Mutating an antibody Fv against a Bartonella bovis phage related protein

The target is a phage related protein from Bartonella bovis: MSNVIPWIRFYLDDWASGTGGMTPEQRGIYIMLLICMYDKKSPVKEDFKTLARVCNCTEKKLATVVDYLIKNDKLVQTNEGLWNLRVEEELKEAAFIQEQEENYGN

The starting Fv, numbered sequentially along each chain, is: VH: EVQLQQSGAELVRPGASVKLSCTASGFNFLRVWMHWVKQRPEQGLEWIGRIVPKVDFIRYAPKFQDKATITADTSSNTAYLQLSSLTSEDTAVYYCTRMDVYDDGVLDYWGQGTTLTVSS VL: DIQMTQTTSSLSASLGDRVTISCRASQDIYKNLNWYQQKPDGTVKLLIYYTSNLQSGVPSRFSGSGSGTDYSLTISNLEQEDIATYFCQQYVDRPFTFGGGTKLEIK

All structures and outcomes here are computed rather than measured, with each effect judged by a score for the predicted interface.

The first candidate, VH Y102G, is far inferior to the starting sequence by the score. In the parent, this CDR-H3 tyrosine lies against target Y11, R86, E89 and E90, hydrogen bonds to E90, and uses its backbone to bond to R86. With glycine, the complex cannot be modelled reliably. Losing the ring probably removes a large contact surface and loosens the loop as well.

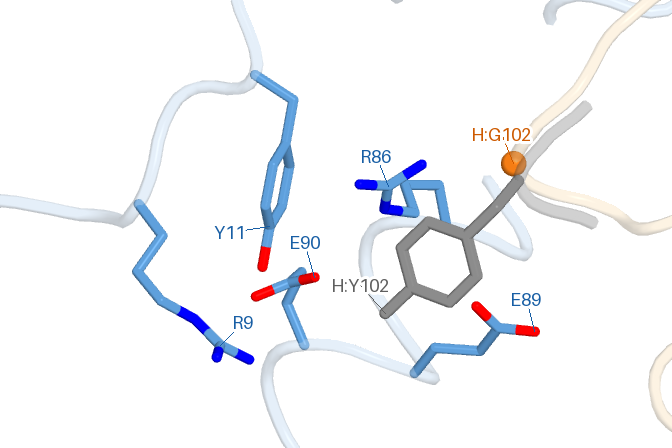
VH Y102G near target Y11, R86, E89 and E90, with the old side chain gray, the new residue orange and the target's residues blue. Here and below, any dashes link polar atoms that lie close in one sampled model; a bond that most other predictions lack is treated as absent in the text.

VH K54Y also scores as far inferior. The CDR-H2 lysine rests on target L85 and forms a salt bridge with E88, although it is also close to the like charge of K92. The tyrosine version has no dependable binding mode. Presumably the salt bridge and the flexible chain are worth more than any relief from that repulsion.

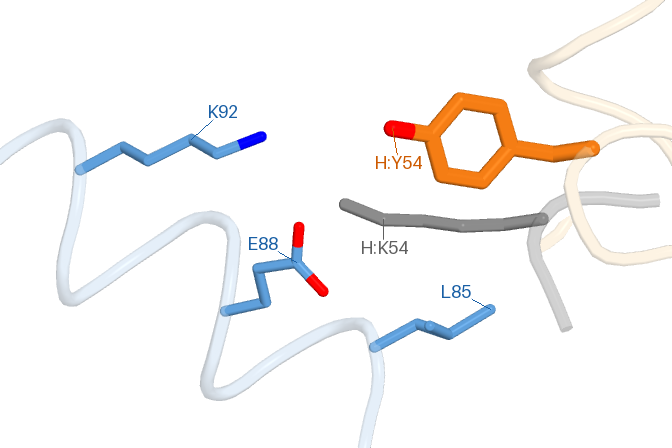
VH K54Y beside target L85, E88 and K92.

Combining VH R31K with VL R94E gives a candidate far inferior to the parent sequence, and its placement on the target is uncertain. VH R31, in CDR-H1, normally touches target E89. VL R94, in CDR-L3, lies along target K71, N72 and D73, hydrogen bonding with N72 and pairing with the charge of D73. A glutamate facing that aspartate is a plausible problem, but this pair cannot tell us how much each mutation costs.

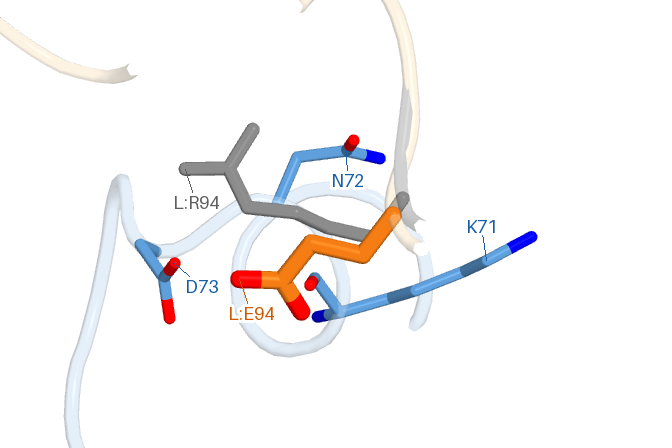
VL R94E, laid onto the parent's pose, with target K71, N72 and D73.

With VH V55I, the score is essentially unchanged. Valine and isoleucine in this CDR-H2 position both sit against V76 and T78 on a target strand, so the extra carbon finds no new partner. Elsewhere, VL R94 loses its contact with target K71 and its bond to the N72 backbone. The parent keeps valine.

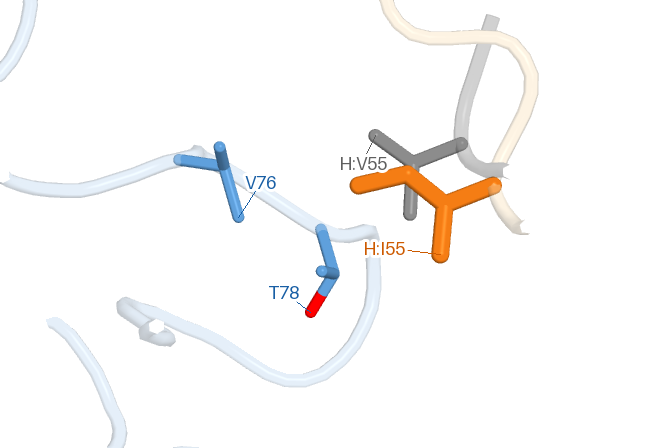
VH V55I against target V76 and T78.

VL R94K on its own is far inferior by the score. Lysine retains the positive charge that pairs with target D73, yet no convincing complex emerges. Charge alone therefore seems insufficient. Arginine's flat guanidinium group can donate hydrogen bonds in several directions, which may let it serve D73 and the N72 backbone together.

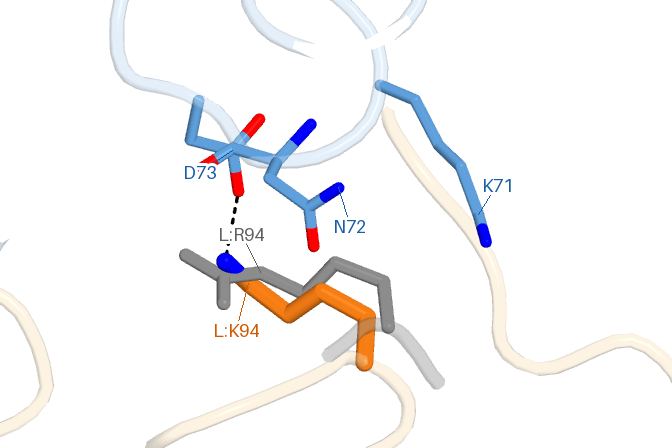
VL R94K next to target K71, N72 and D73.

The next candidate pairs VH R50T with VH Y102H and comes out far inferior, again without a reliable pose. VH R50, in CDR-H2, forms a salt bridge with target D73 that a short, neutral threonine cannot make. Histidine is smaller than tyrosine and might struggle to span target Y11, R86, E89 and E90. Either loss could explain the result.

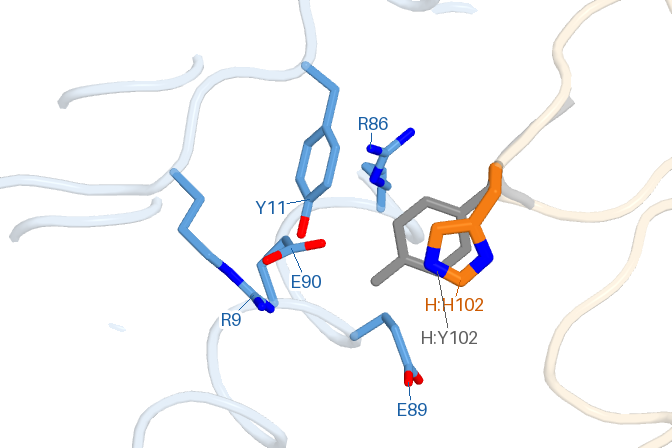
VH Y102H among target Y11, R86, E89 and E90.

By the score, VH Y102F is inferior to the parent. Only the hydroxyl is removed, and the ring still touches target R86 and E89, but the hydrogen bonds to E90 and R86 disappear, along with the packing against Y11 and E90. VH V101 also loses contact with target R86, and VL N32 loses its bond to the target S17 backbone. The hydroxyl appears to hold the ring in a position that benefits the wider interface.

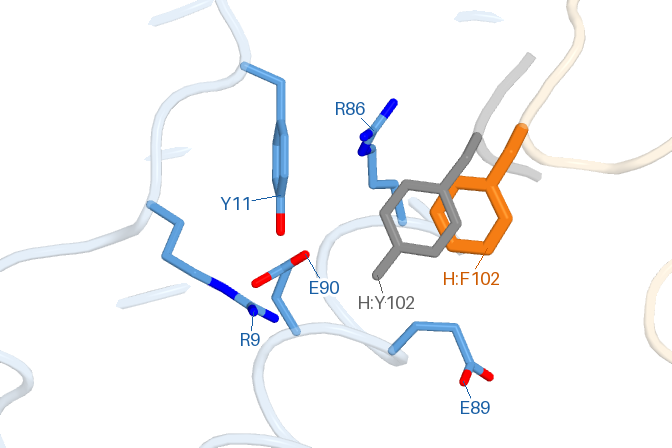
VH Y102F with target Y11, R86, E89 and E90.

VH Y102W is likewise inferior. Tryptophan offers a larger ring and a hydrogen bond donor of its own, but the model cannot place this candidate with confidence. Its donor sits differently from the tyrosine hydroxyl that bonds to target E90. Taken together, the mutations here suggest that the site needs tyrosine's particular shape and polar tip.

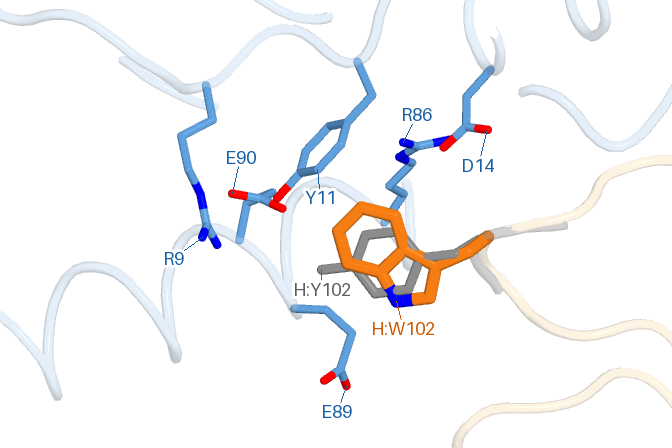
VH Y102W near target Y11, D14, R86, E89 and E90.

Making VL Y30L leaves the Fv far inferior by the score. The CDR-L1 tyrosine covers G20 and G21 in a target loop, whereas the leucine version yields no trustworthy pose. Glycines leave their backbone exposed, and a flat ring probably lies on that surface better than a branched aliphatic group does.

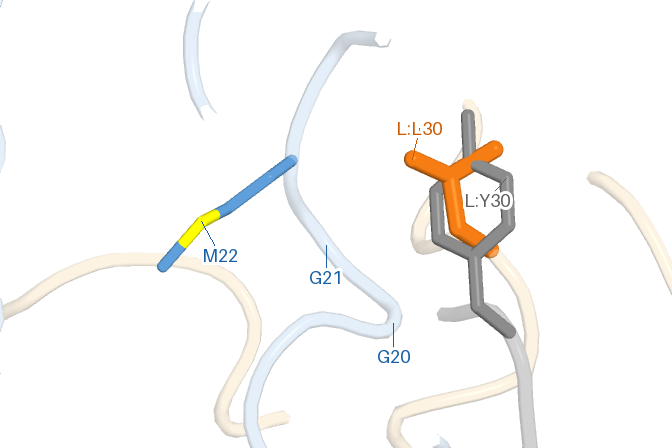
VL Y30L beside target G20, G21 and M22.

VH D104Y scores as far inferior too. This CDR-H3 aspartate forms a salt bridge with target K74 while sitting near the like charge of D73. Tyrosine removes the attraction and the repulsion together, and the binding mode becomes uncertain. The likely explanation is that the salt bridge matters more, or that the ring is too bulky here.

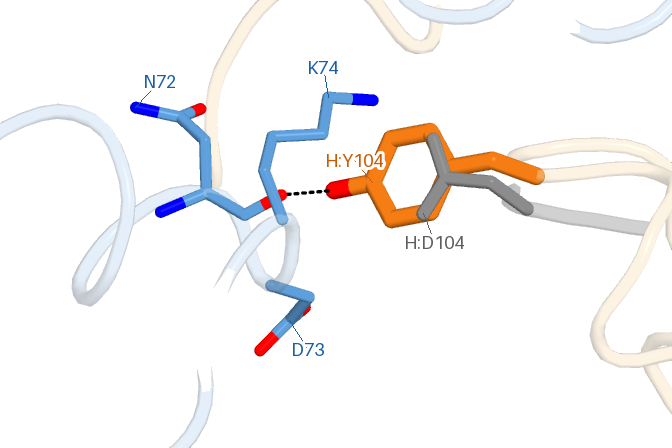
VH D104Y next to target N72, D73 and K74.

For VH F57Y, the result is far inferior to the parent. The CDR-H2 phenylalanine leans on the hydrophobic target residues I70 and V76, and adding a hydroxyl leaves no well-defined complex. The rigid ring may hold that hydroxyl where it has no room or partner, though the contacts do not really explain so large a drop.

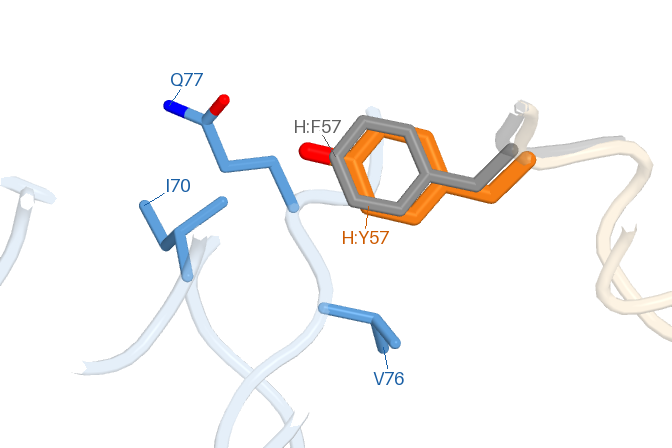
VH F57Y near target I70, V76 and Q77.

VL N32Q together with VL Y50W is superior by the score. In CDR-L1, asparagine bonds to the backbone of target S17. The longer glutamine keeps that bond, reaches the G21 backbone and rests against G20. In CDR-L2, tyrosine touches only target S17, while tryptophan spreads along the helix over D13, A16 and S17. Each adds contact, so neither can take sole credit. Both are carried forward in the new parent sequence.

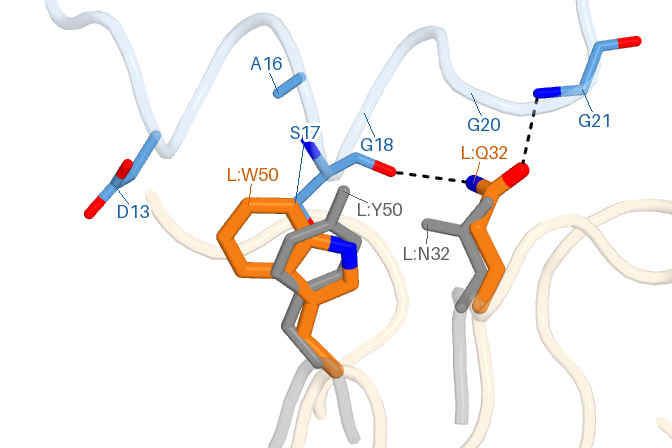
VL N32Q and VL Y50W with target D13, A16, S17, G20 and G21.

Against that parent, VL W50I is inferior. Isoleucine keeps the contact with target S17 but misses D13 and A16. VL Q32 also loses its hold on target G20 and G21, and although VH D103 no longer sits close to the like charge of target D14, that does not make up the difference. The broad ring seems both to cover the helix and to help position the glutamine, so tryptophan stays.

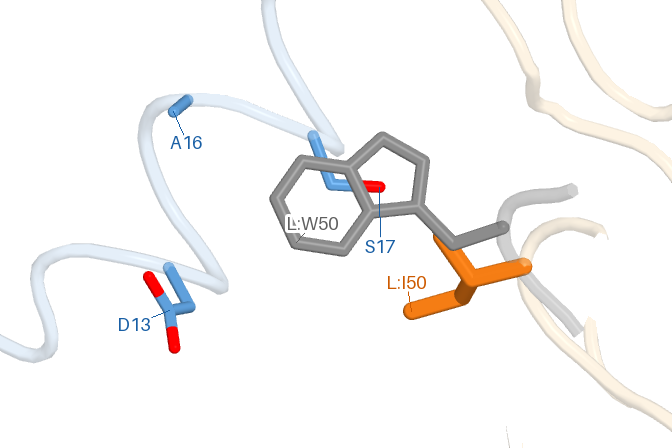
VL W50I beside target D13, A16 and S17.

VH F57R proves superior to the parent by the score. Arginine gives up phenylalanine's packing on target I70 and V76, instead lying against Q77 and hydrogen bonding to its backbone. VH W33 also gains a hydrogen bond to target D73. Unlike the rigid tyrosine tried earlier, arginine can bend, which may be how its polar end finds a partner on the strand. This mutation joins the parent sequence.

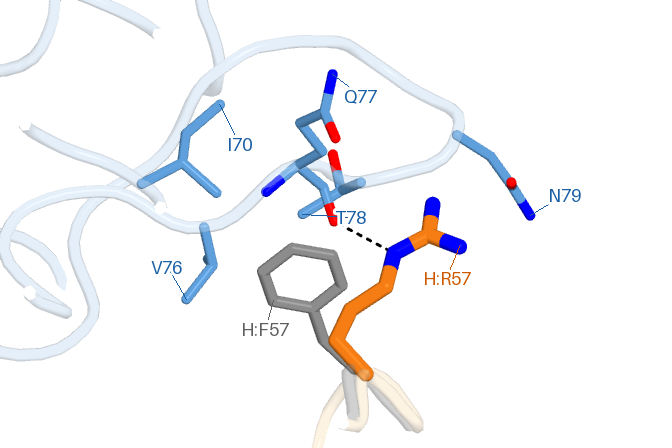
VH F57R with target I70, V76, Q77 and T78.

The score puts VH V106I about level with the parent. Neither valine nor isoleucine at this CDR-H3 position makes lasting contact with the target, which fits the lack of effect. VH K54 loses some packing against target E88, with no evident cost. Valine is retained.

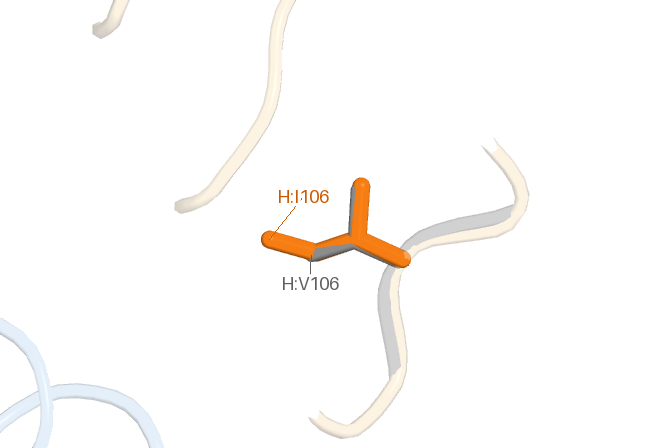
VH V106I, with no target residue close enough to draw.

VH W33F is superior by the score and is kept. The CDR-H1 tryptophan touches target D73 and L85 and hydrogen bonds to D73, while phenylalanine retains only the packing on D73. VH K54 again loses its packing on target E88 but keeps the salt bridge. A smaller ring might let neighboring residues settle more comfortably, but the contacts show only losses and do not account for the gain.

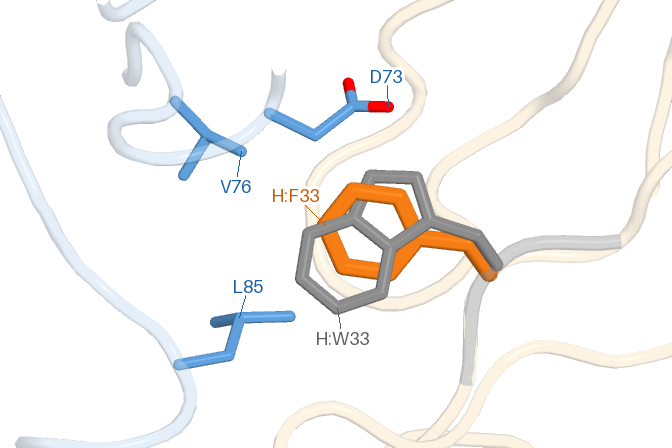
VH W33F near target D73, V76 and L85.

The best design overall carries VH W33F, VH F57R, VL N32Q and VL Y50W. It is far superior to the start by the score, and its interface is predicted with confidence.

Its sequence is: VH: EVQLQQSGAELVRPGASVKLSCTASGFNFLRVFMHWVKQRPEQGLEWIGRIVPKVDRIRYAPKFQDKATITADTSSNTAYLQLSSLTSEDTAVYYCTRMDVYDDGVLDYWGQGTTLTVSS VL: DIQMTQTTSSLSASLGDRVTISCRASQDIYKQLNWYQQKPDGTVKLLIYWTSNLQSGVPSRFSGSGSGTDYSLTISNLEQEDIATYFCQQYVDRPFTFGGGTKLEIK

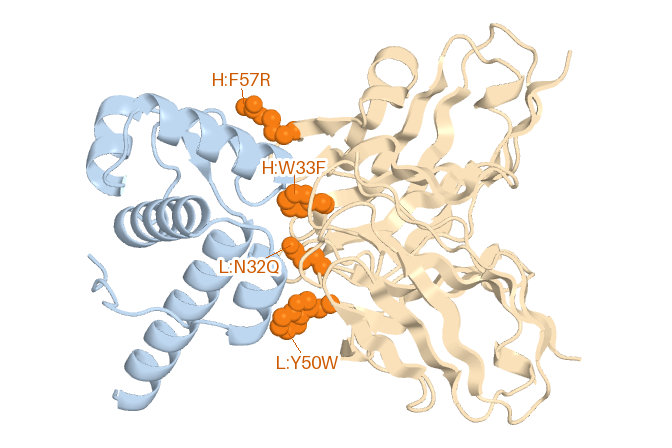
The whole final complex, with the target pale blue, the Fv pale orange and the side chains that differ from the start as orange spheres.

For this target, the predictions favor a tyrosine at VH 102, with its ring against target Y11, R86 and E89 and its hydroxyl available to E90. They also favor matching the target's charges, with VH K54 at E88, VH D104 at K74, and VL R94 and VH R50 at D73, although VH R50 is never mutated alone. VL D93 pairs with target K71 in the model but is untested.

Over the target surface from D13 to G21, the preferred combination is flat aromatics, VL Y30 and VL W50, with VL Q32 reaching the backbone. Along the target strand, the predictions favor a flexible arginine at VH 57 that bonds to the Q77 backbone, and accept valine or isoleucine at VH 55. At VH 33, phenylalanine is preferred to tryptophan for reasons that remain unclear.

The predictions argue against replacing the VL 30 and VL 50 rings with branched aliphatic side chains, or trading a salt bridge for tyrosine just because a like charge is nearby. They also warn against assuming that a conservative mutation is safe, since VL R94K, VH Y102F and VH F57Y all weaken the predicted interface.